Designing a minibinder for a Sphingobacterium sensor histidine kinase

The binder covers a surface of this Sphingobacterium sensor histidine kinase formed mostly by β-strands, where aromatic and aliphatic side chains lie among polar and charged ones.

Target sequence: MLDDSIQELRRVAHHMMPESLLRYGLKASLTDFCAAIPIADFHYFGNETRLSEKMEIMIYRCIHELVNNALKHAQPSHINVQLVQEENRISFTVQDDGIGFDQEQVTEGMGLQNVRQRVDAFQGKMNIYSSGQGTAVLVKMAIEQKLI

Starting 73-residue binder: QRRRRRALIEEIFRRGFEARGRRRMLELALRAFRAGNLEELIEQQRRGRDRRDYRGLLYDFRFAKFLAEDDDQ

The two are predicted to dock like this:
């Protein structure tokens, strides 16, 4: 009974946008997410203008998946998350110091494929670096302008 | 806009190295960034004993280069 309820809550939480994202935006929601992970740090730069709901959800889901992927596969001692919001562009990086992977063997990158598909849907750019020093994923995309 | 972006990049280095207690490395990184010589500093740190300085500099450099790149390339 209780185990089934916990599993159901986990499944719902996995697919739901957190309340802090809806109410307070990316900075607050990612601060809360990373604060729950002792080895994760989050740094926010630039303005705090709200993005479209669709873009905020996409970015949150990308960072959430990248951080969880690092925890699951890299055995890191530290994860660094940085987000930079400019007037017309938003960019982020998720970096770990764990076990990297040989980029020639990308079959275990199903989470990375999902992130790339989401980034591509917003016409963004994604670079990945992975080695014995860990993994860094870099993303940037244009912010839809309200003045046109 | 490029000047605002460069200021954001310098703030990234500042917060990263200050959080790690590496203020001397911060000064070297900012000087190298302004002079366009970060790659040389990174190579010096790759050979050094403190891997945290190397890793931190490498990651911040990669992100800084990515940010400085125009979207229309």
């Amino acid at each position: 009974m209780l185990d089934d309820s916990i599993q159901e809550l986990r499944r719902v939480a996995h697919h739901m946008m957190p309340e802090s994202l809806l109410r307070y935006g990316l900075k607050a929601s990612l601060t809360d997410f990373c604060a729950a992970i002792p080895i994760a740090d989050f740094h926010y730069f630039g303005n705090e203008t709200r993005l479209s709901e669709k873009m905020e959800i996409m970015i949150y889901r990308c960072i959430h998946e990248l951080v969880n992927n690092a925890l699951k596969h890299a055995q890191p001692s530290h994860i660094n998350v940085q987000l930079v919001q400019e007037e017309n562009r938003i960019s982020f990086t998720v970096q770990d110091d764990g076990i990297g992977f040989d980029q020639e063997q990308v079959t275990e990158g199903m989470g990375l494929q999902n992130v790339r598909q989401r980034v591509d849907a917003f016409q963004g750019k994604m670079n990945i670096y992975s080695s014995g020093q860990g993994t860094a994923v870099l993303v940037k995309m244009a912010i839809e302008q309200k003045l046109i | 806009q490029r000047r605002r972006r460069r200021a954001l990049i310098e703030e990234i280095f500042r917060r990263g190295f200050e959080a790690r207690g590496r203020r001397r490395m911060l000064e070297l990184a900012l000087r190298a960034f302004r002079a366009g010589n970060l790659e040389e500093l990174i190579e010096q740190q790759r050979r050094g004993r403190d891997r945290r300085d190397y890793r931190g500099l490498l990651y911040d450099f990669r992100f800084a280069k990515f940010l400085a790149e125009d979207d229309d390339q």

The binder's first helix lies against target Phe45 and Glu86. Its fourth helix sets Tyr59, Phe63 and Phe66 on the strands, near target Gln95, Val84 and Leu138 respectively. All structures and outcomes here come from prediction, not measurement. Each variant makes substitutions in the best binder so far, called the reference, and is compared with it.

Will Arg15→Lys let the binder engage the target more strongly? No, about as strongly, by prediction, so the starting design remains the reference. Lysine keeps arginine's contact with target Phe45 but loses its hydrogen bond to the backbone of target Tyr44, suggesting that this bond adds little.

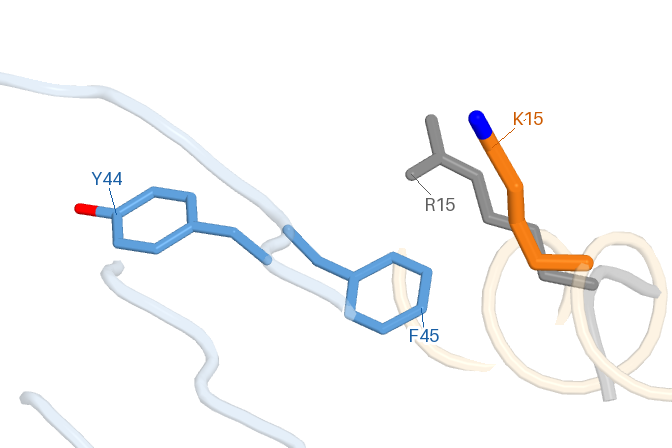
Arg15→Lys beside target Tyr44 and Phe45, with the old side chain gray, the new one orange and target residues blue. In every panel, a dashed line is a polar contact in that particular model; the discussion ignores those that don't recur across predictions.

Is Arg5→Gln/Arg15→Glu/Asp60→Val neutral as far as binding goes? No, it is predicted to be very detrimental. The original residues form a salt bridge with target Glu86 and hydrogen bonds with target Tyr44 and Gln82. The variant cannot be placed reliably on the target, and no single substitution can be blamed.

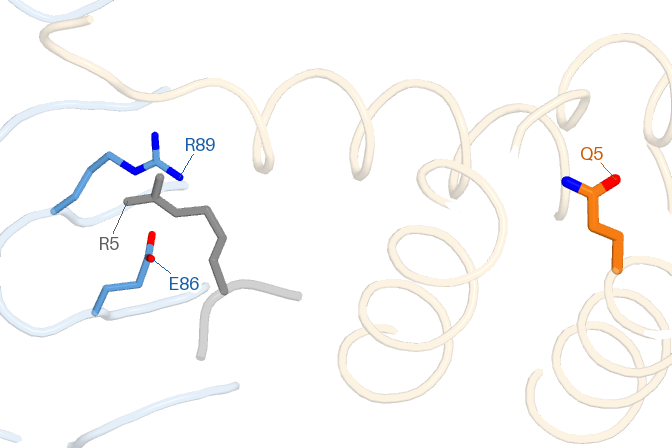
Arg5→Gln near target Glu86 and Arg89, with the variant overlaid on the reference pose.

How would you describe the impact of Gly16→Leu on predicted binding? Positive, and this variant becomes the reference. Glycine makes no lasting contact, whereas leucine reaches from the first helix to target His43, Phe45 and Gln82, probably filling vacant space with nonpolar bulk. Binder Leu8 and Ile12 also gain contact with target Val84, and binder Tyr59 gains a hydrogen bond to the backbone of target Gly134.

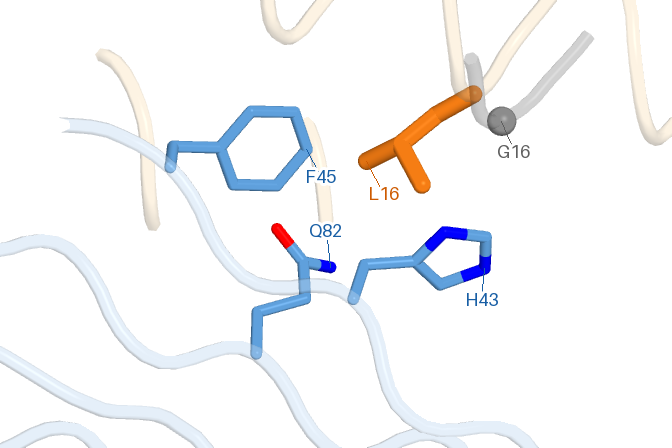
Gly16→Leu with target His43, Phe45 and Gln82.

Will Arg5→Leu/Ile12→Leu/Phe63→Met strengthen the binder's hold? No, the predicted hold is much weaker. The binder shifts, and neither new leucine keeps a steady contact, giving up target Glu86 and Arg89 at position 5 and target Phe45 and Val84 at position 12. Methionine retains part of the ring's footprint but misses target Gln82 and Leu138. Any of these losses could contribute.

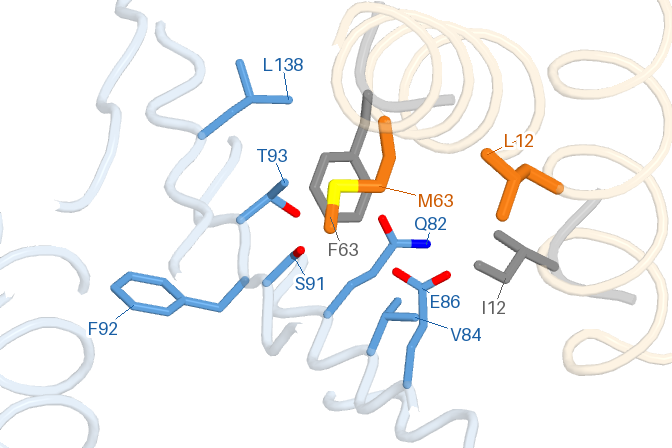
Phe63→Met and Ile12→Leu near target Gln82, Val84, Phe92 and Leu138.

Is Asp60→Phe a neutral change? No, it is computed to be detrimental. Aspartate, on the fourth helix, hydrogen-bonds to target Gln82 and Gln95, while phenylalanine finds no stable partner here. The ring cannot replace those bonds to amide side chains, which plausibly explains the decline.

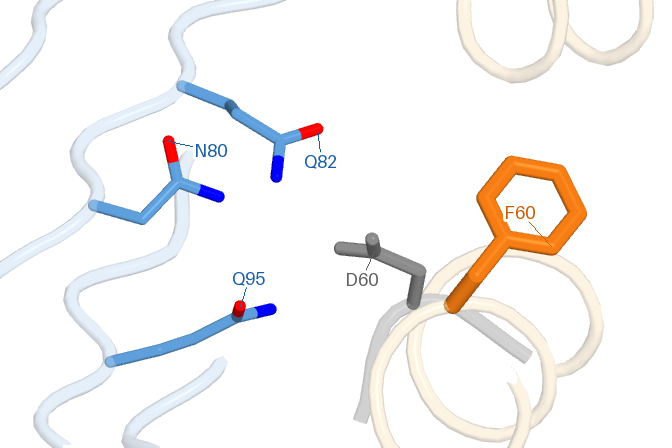
Asp60→Phe with target Asn80, Gln82 and Gln95.

What impact does Arg5→Lys/Arg55→Gln/Asp60→Phe have on binding? A strongly negative one, the prediction says. Lysine loses the salt bridge to target Glu86 yet stays near the positive charge of target Arg89. Glutamine rests on target Gln133, and phenylalanine now touches target Gln82 without hydrogen bonding. Such packing seems a poor exchange for the polar interactions.

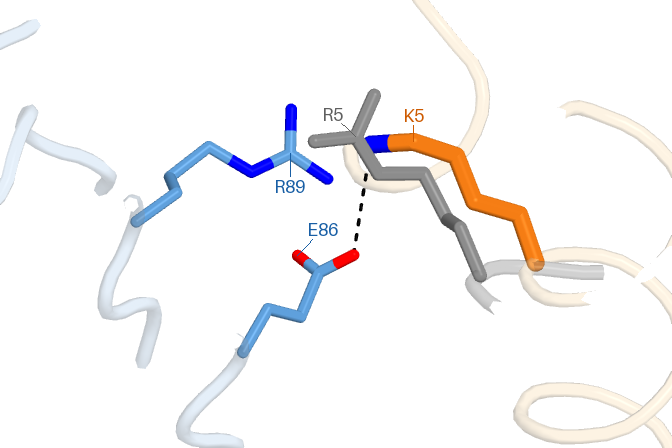
Arg5→Lys with target Glu86 and Arg89.

Will Arg15→Tyr make the binder engage more strongly? No, modelled binding is about the same, and the reference stands. Tyrosine lies against target His43 and Phe45 but drops the bond to target Tyr44, while binder Leu16 loses touch with target Gln82. Arginine, lysine and tyrosine all reach target Phe45, which may be why they serve similarly.

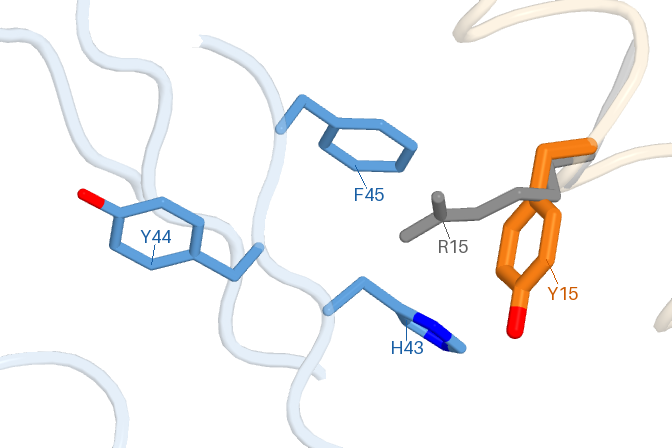
Arg15→Tyr with target His43, Tyr44 and Phe45.

Is Arg4→Asn neutral for binding? Yes, it is predicted to be neutral, and it is not carried forward. Arginine, early in the first helix, forms a salt bridge with target Glu87, whereas asparagine makes no persistent contact. That bridge to a target loop appears dispensable.

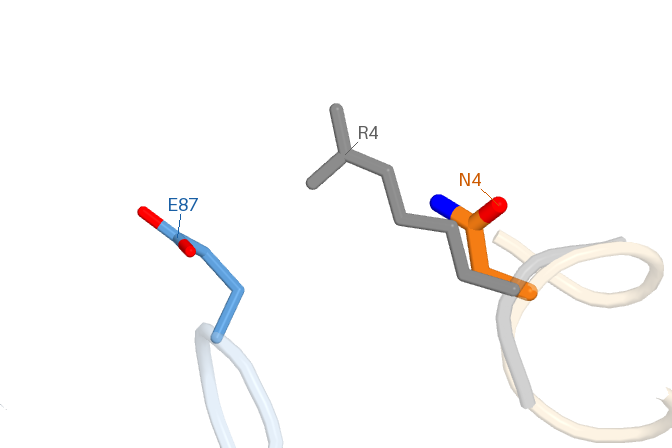
Arg4→Asn with target Glu87.

How would you describe the effect of Arg4→Lys/Arg20→Glu/Arg62→Phe? Very negative in the computation. In the reference these arginines respectively pair with target Glu87, graze target Asn80 and Gln82, and lean on target Tyr129. The variant yields no trustworthy binding arrangement, so its contacts cannot show which change matters.

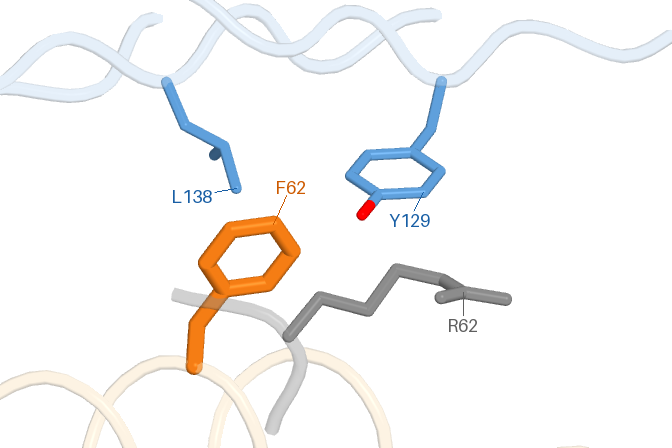
Arg62→Phe near target Tyr129 and Leu138, with the variant overlaid on the reference pose.

Will Gln1→Met tighten binding? No, it is predicted to weaken it. Neither residue, at the binder's amino terminus, contacts the target consistently. The bridge from binder Arg4 to target Glu87 disappears, but Arg4→Asn loses it without penalty, so the contacts do not explain this result.

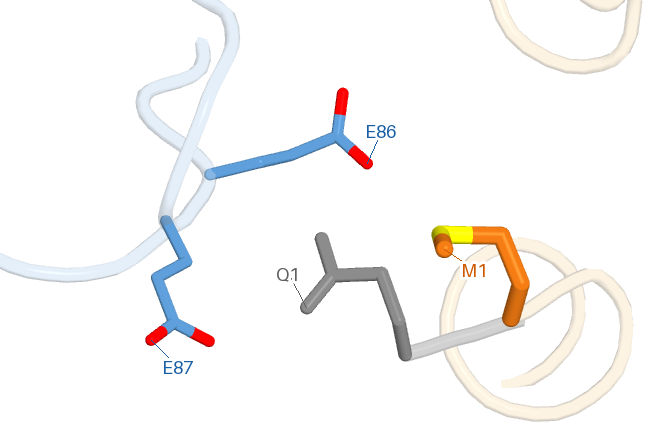
Gln1→Met with target Glu86 and Glu87.

Is Arg5→Glu/Arg20→Tyr/Tyr59→Leu a neutral change? No, it is expected to be highly detrimental, and the binder's placement becomes uncertain. Binder Tyr59 ordinarily lies against target Gln95, Gly134, Thr135 and Ala136, with a hydrogen bond that leucine's side chain cannot make. Glutamate at position 5 might also repel target Glu86, though neither effect is isolated.

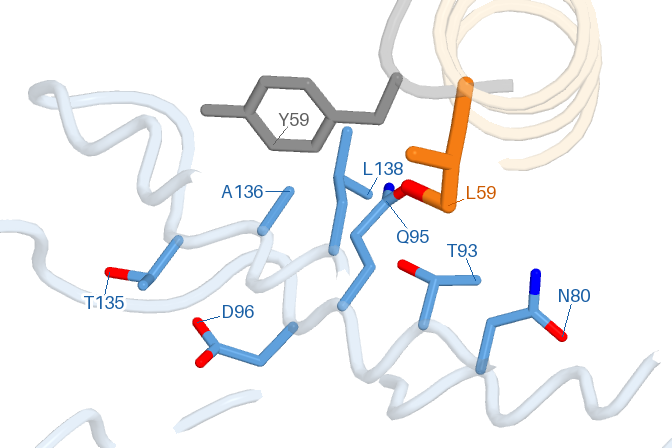
Tyr59→Leu near target Gln95, Asp96, Thr135 and Ala136.

What is the impact of Ile12→Leu/Leu16→Tyr/Phe66→Met on predicted binding? Strongly negative. Position 12 trades target Phe45 and Val84 for Gln82, and tyrosine keeps none of Leu16's contacts. Methionine holds on to target Leu138, Val139 and Lys140 but loses target Lys125 and Asn127 and a backbone hydrogen bond. Side-chain shape seems to matter beyond hydrophobicity alone.

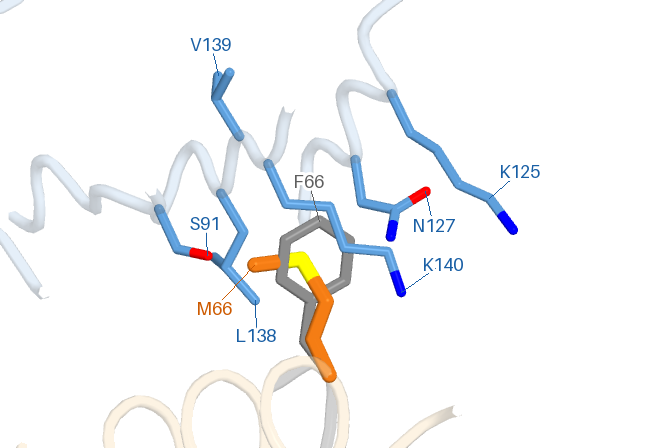
Phe66→Met near target Lys125, Asn127, Leu138 and Lys140.

Will Arg5→Ser/Arg55→Lys/Arg62→Asn let the binder grip more firmly? No, far less firmly, according to the model. Lysine gains a salt bridge to target Asp97 and a hydrogen bond to target Ser77, and asparagine bonds to target Gln95. However, position 5 loses target Glu86, position 62 leaves target Tyr129, and packing along the first helix thins. The new polar contacts apparently cannot compensate.

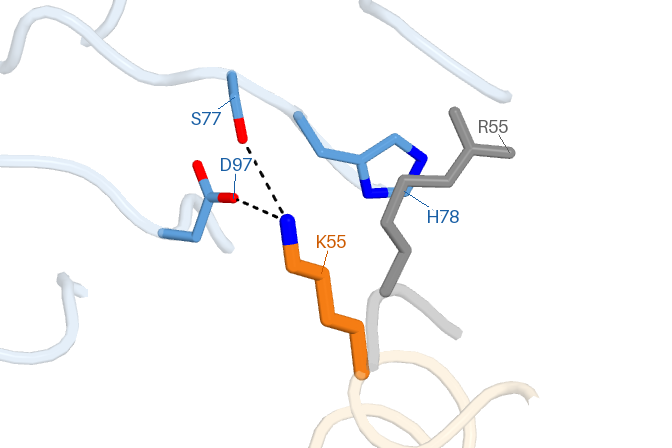
Arg55→Lys near target Ser77, His78 and Asp97, with the reference overlaid on the new pose.

Is Arg62→Phe neutral on its own? No, it is predicted to be severely detrimental. Contact with target Tyr129 vanishes, the binder shifts, and its Phe63 and Glu69 lose interactions with target Gln82 and Lys140 respectively. A rigid ring perhaps fits this fourth-helix site less well than flexible, charged arginine. This substitution could also account for the earlier decline with Arg4→Lys/Arg20→Glu/Arg62→Phe.

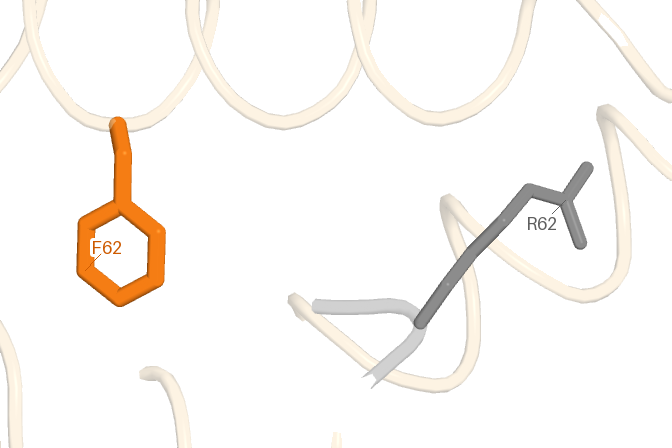
Arg62→Phe, with the reference overlaid on the new pose and no target residue near enough to draw.

How would you describe the impact of Arg20→Thr/Phe63→Ile/Phe66→Gln? Very negative, by prediction, with no dependable structure for the complex. In the reference, Arg20 only brushes the target, while the phenylalanines cover a broad patch including target Val84, Phe92, Leu138 and Val139. Losing both rings is a likely cause, though unproven.

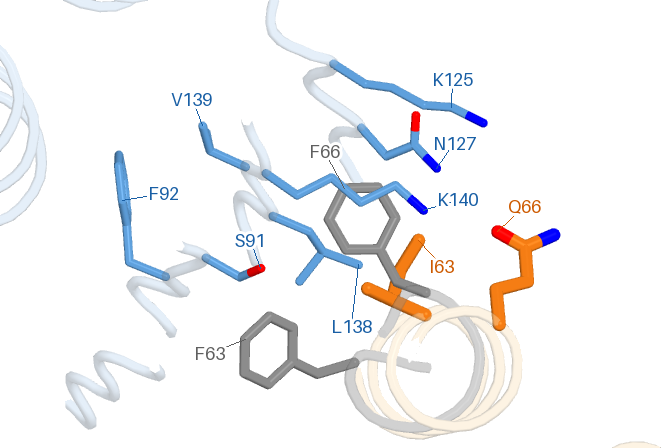
Phe63→Ile and Phe66→Gln near target Phe92, Leu138 and Lys140, with the variant overlaid on the reference pose.

Will Arg46→Glu/Asp60→Glu/Phe61→Ala let the binder engage the target more strongly? Yes, predicted binding is stronger, and this variant becomes the reference. Glu60 hydrogen-bonds to target Asn80 and Gln82, where aspartate reaches Gln82 and Gln95, and binder Tyr59 gains a bond to the backbone of target Thr135. The longer acid may suit these amides better. Binder positions 46 and 61 have no steady target contact before or after, but could act indirectly, so the credit belongs to the set.

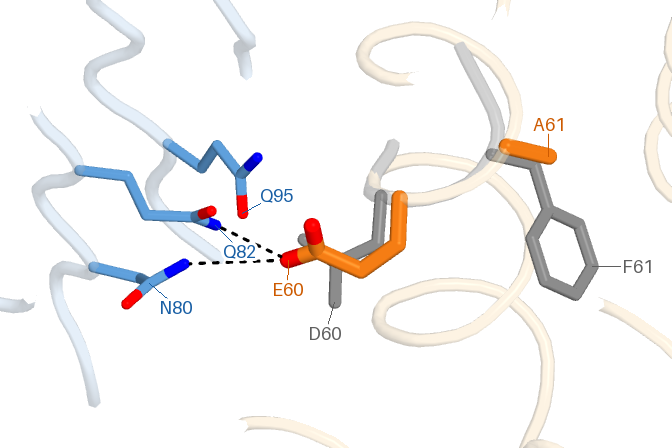
Asp60→Glu and Phe61→Ala with target Asn80, Gln82 and Gln95.

Is Ile12→Leu/Leu67→Glu/Glu69→Arg neutral for binding? No, it is computed to be very harmful, and no reliable placement emerges. In the reference, Ile12 touches target Phe45 and Val84, and the backbones of Leu67 and Glu69 bond to target Arg89 and Lys140. Arginine may be repelled by these basic neighbours, but the other substitutions could matter as much.

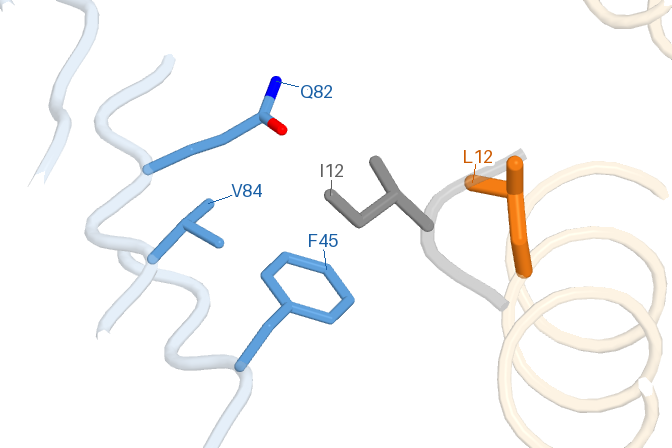
Ile12→Leu near target Phe45, Gln82 and Val84, with the variant overlaid on the reference pose.

What impact does Leu16→Ala/Arg62→Ala/Leu67→Phe have on predicted binding? A strongly negative one. Phenylalanine keeps the backbone bond to target Arg89 and adds packing against target Val84, Glu86 and Ser91, and Ala62 still touches target Tyr129. Ala16, however, no longer reaches target His43, Phe45 or Gln82. Trimming two long side chains may cost more than the ring returns.

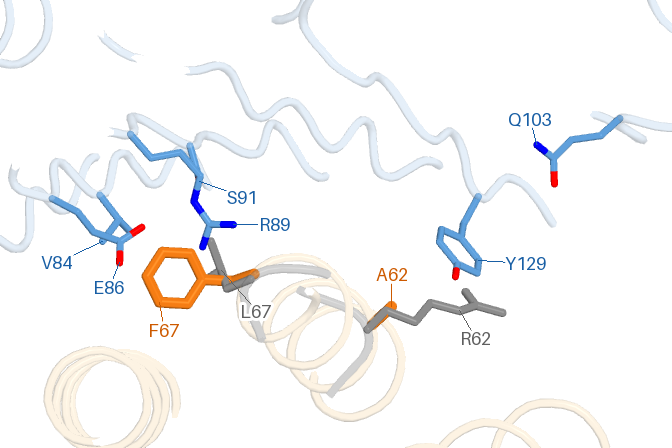
Leu67→Phe and Arg62→Ala near target Val84, Glu86, Ser91 and Tyr129.

The best design overall carries Gly16→Leu/Arg46→Glu/Asp60→Glu/Phe61→Ala and is predicted to bind far better than the start.

Final sequence: QRRRRRALIEEIFRRLFEARGRRRMLELALRAFRAGNLEELIEQQERGRDRRDYRGLLYEARFAKFLAEDDDQ

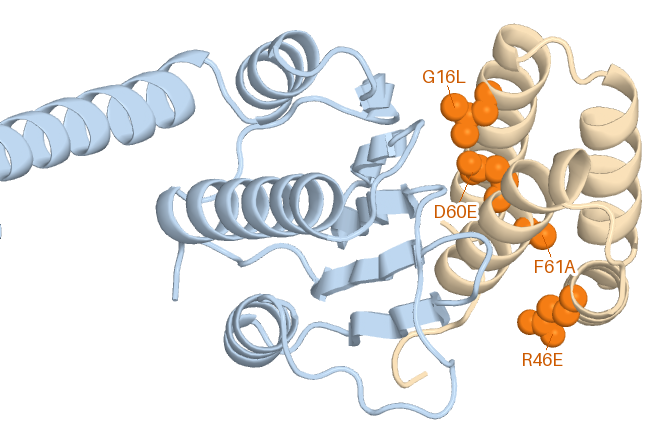
The final complex, with the target pale blue, the binder pale orange and side chains that differ from the start as orange spheres.

Against this target, the predictions favor nonpolar packing from the binder's first helix, with Leu8, Ile12 and Leu16 covering the region of target Phe45 and Val84, and Arg5 paired with target Glu86. On the fourth helix they favor Tyr59 bonding to the target backbone, an acid at position 60 facing target Gln82, Arg62 against target Tyr129, and phenylalanines at 63 and 66 across the strands. Single substitutions support the preferences at binder positions 16, 60 and 62, while the others rest on contacts and combined changes.

Binder position 15 tolerates lysine or tyrosine, and position 4 tolerates asparagine. The predictions disfavor phenylalanine at 60 or 62, methionine at 1, and the combinations that replace binder Arg5, Ile12, Leu16 or the interface aromatics, even when new contacts appear elsewhere.